Reshaping a helical minibinder against threonyl-tRNA synthetase

The site posed a problem of mixed chemistry. Leucine, isoleucine and phenylalanine side chains lay among acidic and basic ones, so a binder had to cover greasy surface while leaving nearby charges either a partner or access to water. The target was a threonyl-tRNA synthetase from Hyphomicrobiales, possibly a single domain of it, and the binder was a helical protein of 76 residues. All structures and outcomes here were computed predictions, and none was measured in an experiment.

Target sequence: MLTGPLCRAGRALVEISRDNLAKLSKVDASVIEDFERKIDKPSAETINQLQSALEDLGAVFIPEDERGVGVRLKFTASEAKRIAILEGEGGIIAQDDVT

Starting binder sequence: WRRLRRLLRRARARLRRARSRLEKIVIQRQALVEANRIIEEAREAGVEIDEEVRSAIMNYVIDQLIQARDEARARQ

Backbone model:
Amino acid sequence: MLTGPLCRAGRALVEISRDNLAKLSKVDASVIEDFERKIDKPSAETINQLQSALEDLGAVFIPEDERGVGVRLKFTASEAKRIAILEGEGGIIAQDDVT
Amino acid sequence: WRRLRRLLRRARARLRRARSRLEKIVIQRQALVEANRIIEEAREAGVEIDEEVRSAIMNYVIDQLIQARDEARARQ
Repeated sequence: MLTGPLCRAGRALVEISRDNLAKLSKVDASVIEDFERKIDKPSAETINQLQSALEDLGAVFIPEDERGVGVRLKFTASEAKRIAILEGEGGIIAQDDVT
Repeated sequence: WRRLRRLLRRARARLRRARSRLEKIVIQRQALVEANRIIEEAREAGVEIDEEVRSAIMNYVIDQLIQARDEARARQ
């Protein structure tokens, strides 16, 4: 049930670029972009590949209820800061590949 | 806590073989996601794990990953 907006939000939360998500998910970056912009909906299998890759990085997609859908990070703010240190200066987003 | 030790041993081995920064980041993140899963499974099995214990476990895993990163850098 991953949507394009949720994919974009999840990608931002785990701080990776479309190109890096493409490498991890084995989904072409152009397919990801079209999905995120609601231009084209890929197959359910492709959507699952994207969701699994984001979940491997710590995204948690909140089940839909009457309040809607969402995504959160599996890590606390304190843990996220320590993870950024572990991964290097400012994490993946410090390389400025995420819009 | 055998599962945590196994998780860290696997992560260390994967980090030694990693060839790119992205690959190393994925390995580190996956280890932390697995640690969270181990905690969740223990809570489901009835083990009492409060926020303080969870935090201690997660920080321990992060510390061990930092050490493994430094060990891998020293070997290369």

The binder met the target with its second and third helices. Each design was made from, and compared with, the best one so far, called the incumbent.

The first design put alanine in place of Glu44, in the binder's second helix. Predicted binding was essentially unchanged, and the edit was dropped. Neither side chain kept a contact with the target, so the lost charge had no partner there.

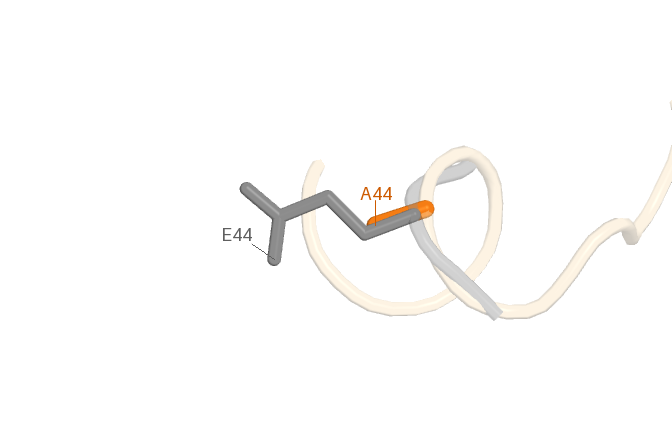
Alanine (orange) in place of Glu44 (gray), with no target residue (blue in these close-ups) near enough to be drawn. In every panel, a dashed line is a polar contact in that particular model; the description keeps to bonds found in a majority of the models.

Glutamine in place of Ile38, on the same helix, outperformed the starting design in silico and became the incumbent. The position went from greasy to polar without engaging the target in either form, so the contacts did not explain the gain.

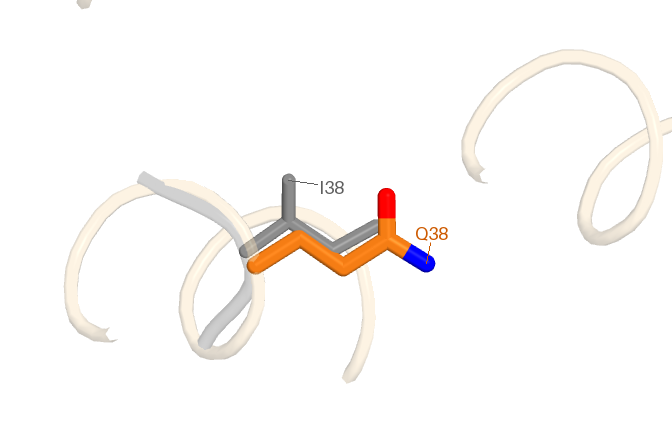
Glutamine in place of Ile38, with no target residue close enough to show.

With glutamate in place of Val33, also in the second helix, the binder was predicted to bind far more weakly, and the edit was discarded. Valine had grazed the target's Glu55, Asp56, Leu57, Gly58, Lys74 and Phe75, whereas the variant could not be placed with confidence. A longer, negative side chain probably fitted badly beside two target acids.

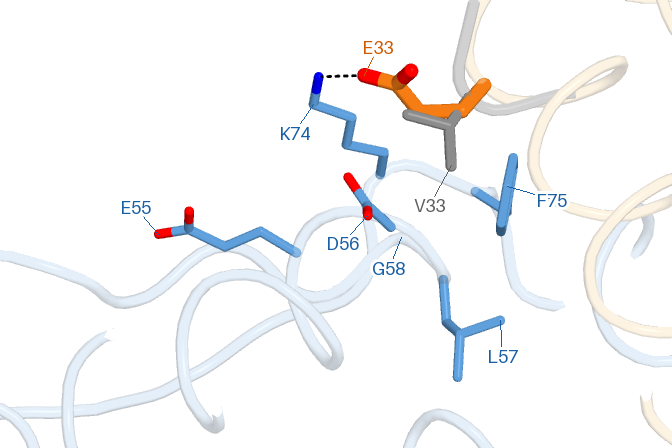
Glutamate in place of Val33, with target residues Glu55 to Gly58, Lys74 and Phe75.

Glutamate in place of Arg29, one turn earlier, had a large negative predicted effect, and the incumbent stayed. Arginine had hydrogen-bonded to the backbone of the target's Leu57, rested against Leu57 and Ile83, and formed a salt bridge with Glu87. No reliable pose emerged for the variant. Reversing the charge presumably removed the hydrogen bond and turned attraction to Glu87 into repulsion.

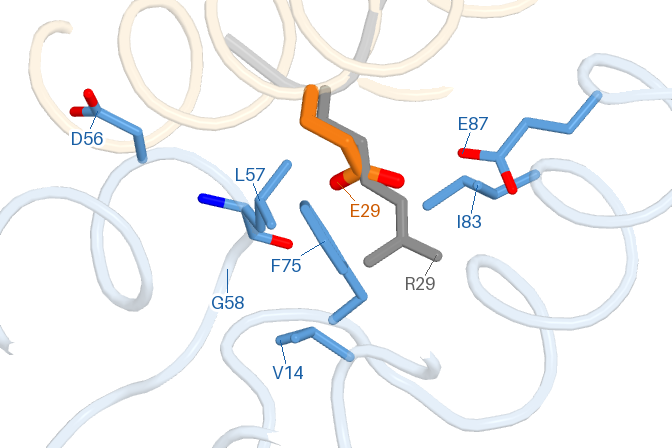
Glutamate in place of Arg29, laid onto the earlier pose, with target residues including Val14, Leu57, Ile83 and Glu87.

The next design carried tyrosine in place of Val33. It underperformed badly in silico and was set aside. Valine's light contacts around the target's Leu57 and Phe75 gave way to an uncertain placement. Since neutral tyrosine and charged glutamate both fared poorly, lack of room was the simplest shared explanation.

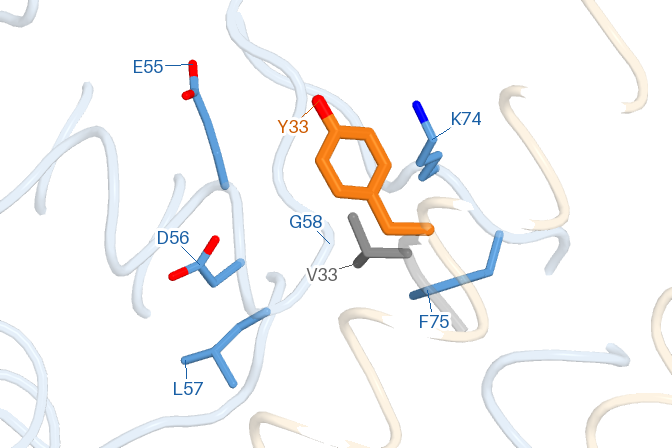
Tyrosine in place of Val33, with target residues Glu55 to Gly58, Lys74 and Phe75.

Methionine in place of Val26, in the second helix, left predicted binding about level and was not kept. Both residues leaned on the target's Leu24, which suggested that this hydrophobic contact could accept a longer side chain without profiting from it.

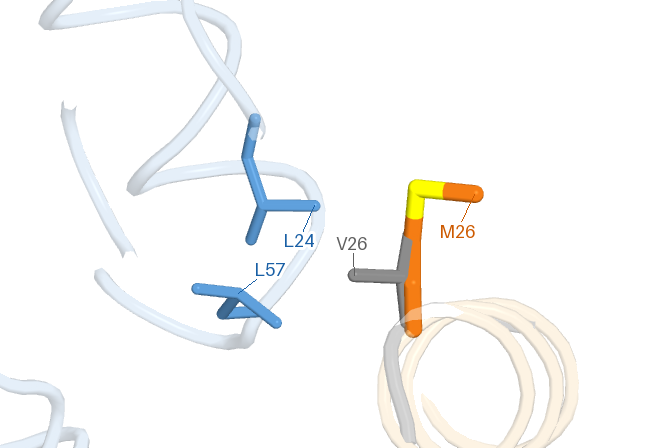
Methionine in place of Val26, with the target's Leu24 and Leu57.

One design combined serine in place of Ala18, proline in place of Arg29 and histidine in place of Arg69. Together they were predicted to diminish binding greatly, and none was retained. The binder's Ala18, in a loop, had no lasting contact, but its Arg69, in the third helix, had hydrogen-bonded to the backbone of the target's Ile85 and Leu86. The variant had no dependable pose. Proline could not replace the Arg29 salt bridge and may have distorted the helix, while histidine lacked arginine's reach, but the blame could not be divided.

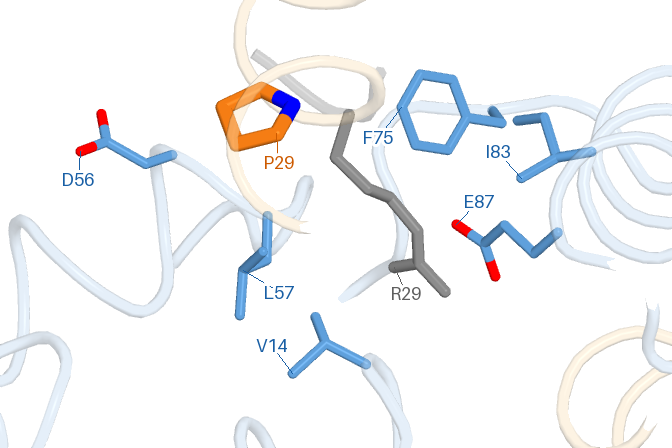
Proline in place of Arg29, laid onto the earlier pose, with target residues including Leu57, Ile83 and Glu87.

Alanine in place of Asn36, in the second helix, came with glutamate in place of Ser55, in the third. The predicted effect was neutral, and the incumbent stood. Alanine lay against the target's Lys74 as asparagine had, and glutamate brushed the target's Glu79, where serine had made no steady contact. The binder's Arg54 gained a hydrogen bond to the Lys74 backbone, a benefit perhaps offset by bringing two acids together.

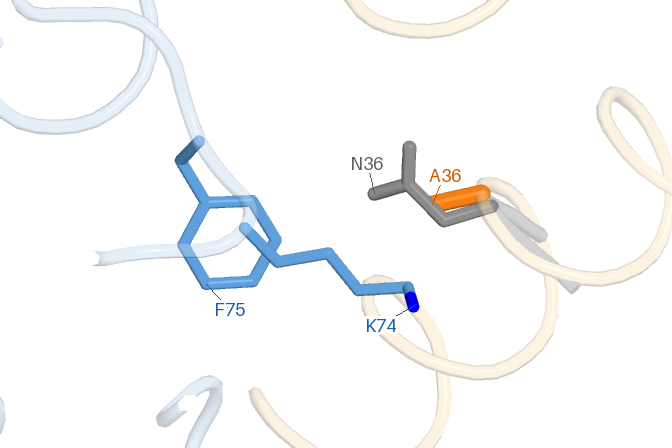
Alanine in place of Asn36, with the target's Lys74 and Phe75.

The third helix next received lysine in place of Arg54 and arginine in place of Ile62. The modelled interface deteriorated sharply, and both edits were dropped. Arg54 had formed a salt bridge with the target's Glu79, and Ile62 had rested on the target's Glu79 and Arg82, but the variant's placement was unreliable. A new positive charge beside Arg82 was a plausible cause, although neither edit was tested alone.

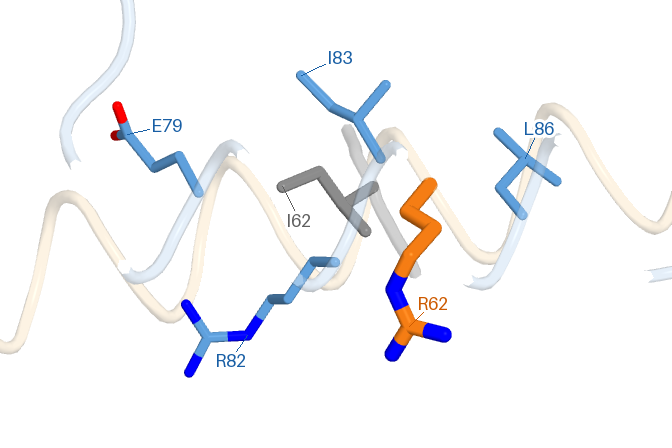
Arginine in place of Ile62, with the target's Glu79, Arg82, Ile83 and Leu86.

Phenylalanine in place of Gln28, in the second helix, performed much like the incumbent in silico and was not adopted. Glutamine had sat against the target's Leu86, and the ring reached both Leu86 and Glu87. Extra contact between a greasy ring and an acidic residue apparently offered little.

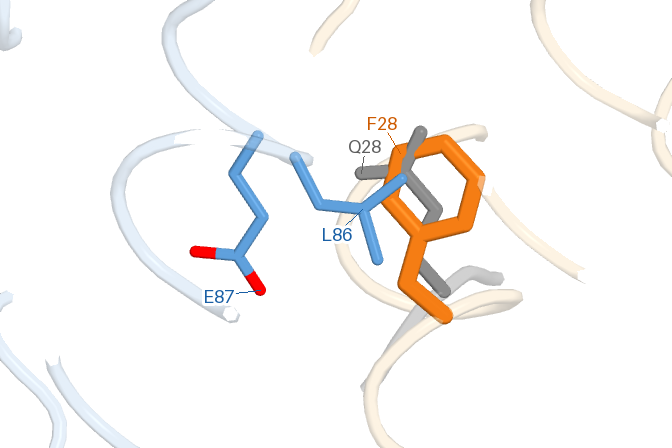
Phenylalanine in place of Gln28, with the target's Leu86 and Glu87.

Lysine in place of Leu22, early in the second helix, was predicted to diminish binding severely and was rejected. Leucine had lain against the target's Asn20 and Lys23, while the variant found no convincing pose. Repulsion between the new lysine and Lys23 may have been responsible.

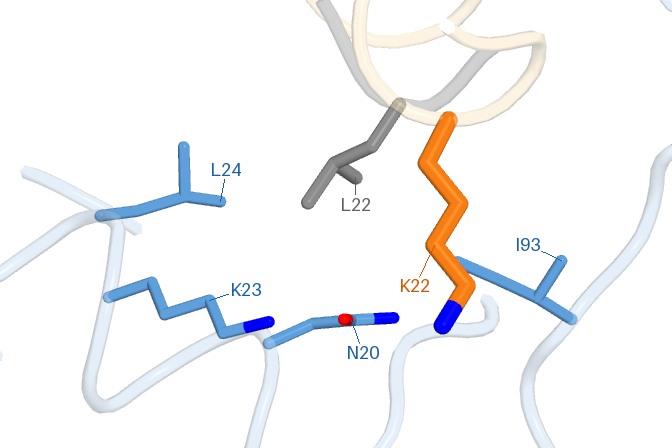
Lysine in place of Leu22, with target residues including Asn20, Lys23 and Leu24.

A design with leucine in place of both Arg29 and Ile66 was predicted to bind much more weakly, so the incumbent remained. Ile66, in the third helix, had covered the target's Leu86, and the variant's contacts could not be trusted. That conservative swap seemed the lesser suspect, because leucine at position 29 could supply neither arginine's hydrogen bond nor its salt bridge.

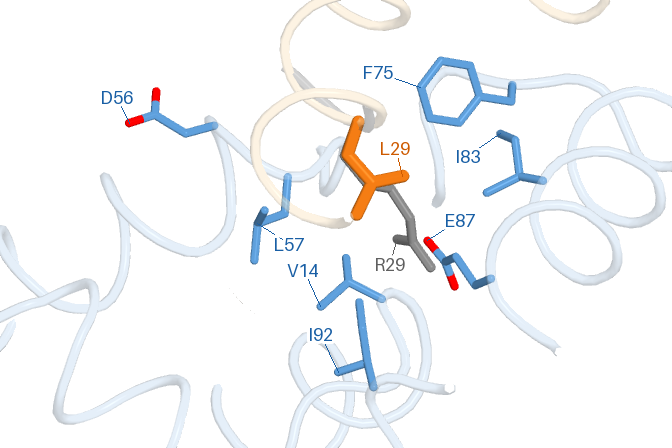
Leucine in place of Arg29, with target residues including Val14, Leu57, Ile83 and Glu87.

Glutamate in place of Gln30, in the second helix, made no real difference to predicted binding and was left behind. A hydrogen bond to the target's Asp56 gave way to two neighbouring negative charges. The contacts did not explain why this was tolerated.

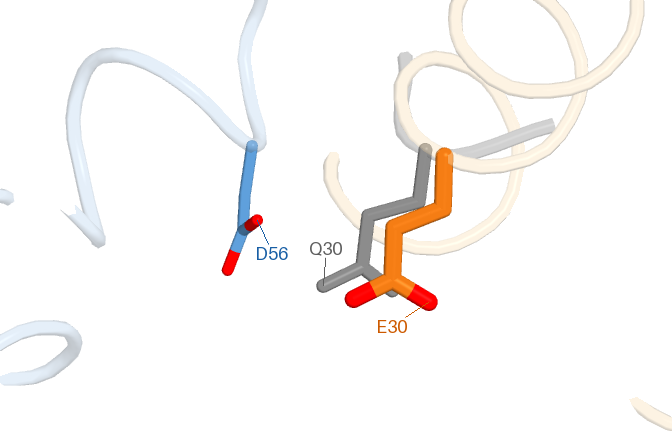
Glutamate in place of Gln30, with the target's Asp56.

Alanine in place of Asn36 returned, now with arginine in place of Ala13 in the first helix. The modelled interface improved, and this design became the incumbent. Position 13 stayed clear of the target, and alanine preserved the contact with the target's Lys74. That lysine gained a salt bridge with the binder's Glu40 and a backbone hydrogen bond from the binder's Arg54. A smaller residue 36 may have eased their approach, but neither edit could be credited alone.

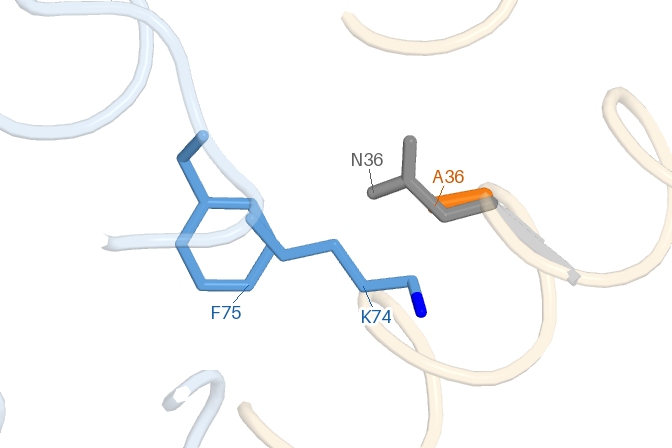
Alanine in place of Asn36, with the target's Lys74 and Phe75.

Methionine in place of Trp1, in the loop at the binder's amino terminus, was predicted to boost binding and was carried forward. Neither residue engaged the target, so the contacts offered no explanation.

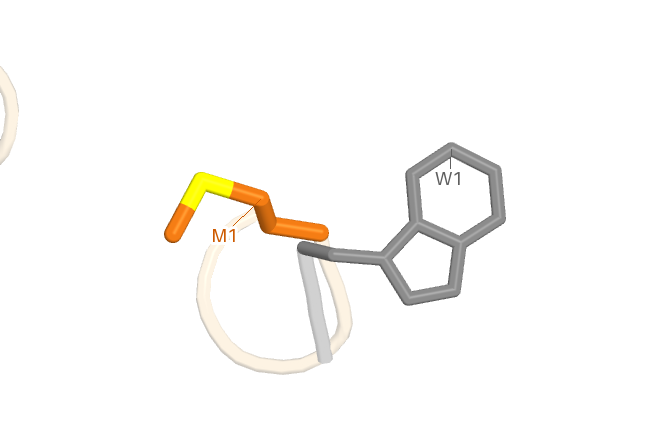
Methionine in place of Trp1, with no target residue near enough to draw.

With glutamate in place of Gln64, in the third helix, the predicted effect was neutral and the incumbent held. Neither the amide nor the acid had a lasting partner on the target.

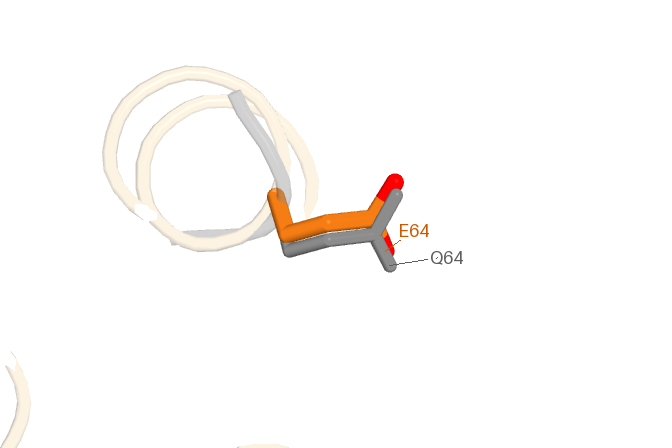
Glutamate in place of Gln64, with no target residue close enough to show.

Valine in place of Ala11, leucine in place of Ala35 and glutamate in place of Gln64 put an edit in each helix. This design was predicted to bind more tightly, and all three were kept. None of these positions held a target contact before or after. Elsewhere, the binder's Asn59 settled against the target's Arg82, while the binder's Arg29 lost its contact with the target's Ile83. Since glutamate alone had been neutral, the larger hydrophobic residues may have adjusted how the helices sat together, though their roles were not isolated.

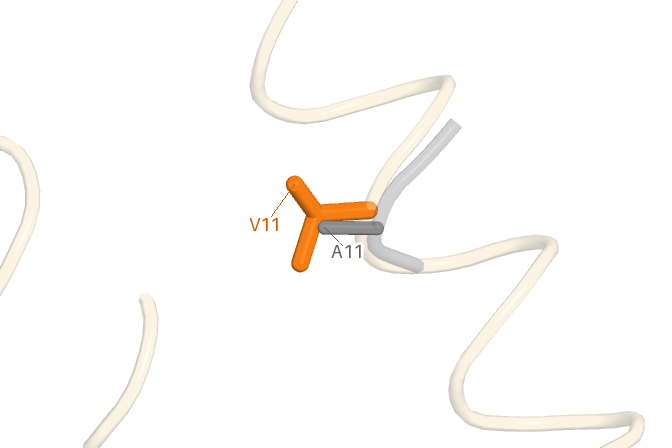
Valine in place of Ala11, with no target residue near enough to draw.

That design was the best overall, and it far outperformed the start in silico. It carried Met1, Val11, Arg13, Leu35, Ala36, Gln38 and Glu64, of which only Ala36 touched the target. Its interface was predicted with confidence, though the salt bridge from the binder's Glu40 was not among its steady contacts.

Final binder sequence: MRRLRRLLRRVRRRLRRARSRLEKIVIQRQALVELARQIEEAREAGVEIDEEVRSAIMNYVIDELIQARDEARARQ

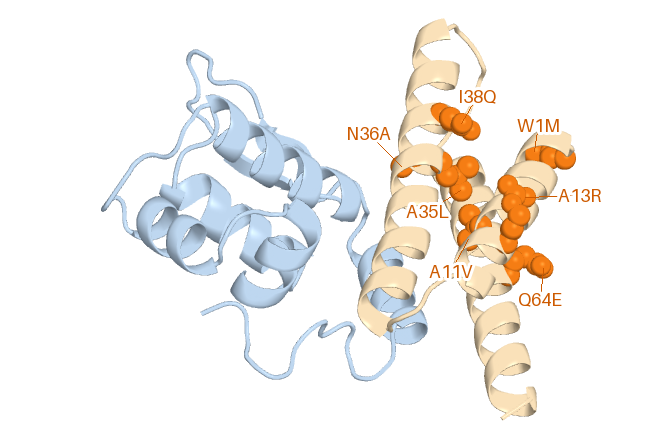
The final complex, with the target pale blue, the binder pale orange and the side chains that differ from the start as orange spheres.

The predictions favored a binder with arginine at position 29, pairing with the target's Glu87 and hydrogen-bonding to the target backbone at Val14 and Leu57. Every design without it fared far worse. They also favored a compact valine at 33 against the target's Phe75, and leucine at 22 beside the target's Asn20 and Lys23. On less direct evidence, they supported keeping hydrophobic residues at binder positions 32, 58, 62, 65 and 66, arginines at 54 and 69 to reach the target backbone, and aspartate at 63 opposite the target's Arg82. Binder positions 26, 28 and 30 tolerated the replacements tried, and the gains came from designs edited mostly away from the interface. The changes to avoid were replacing Arg29, adding bulk or an acid at 33, and placing a positive charge at 22 or, less certainly, at 62.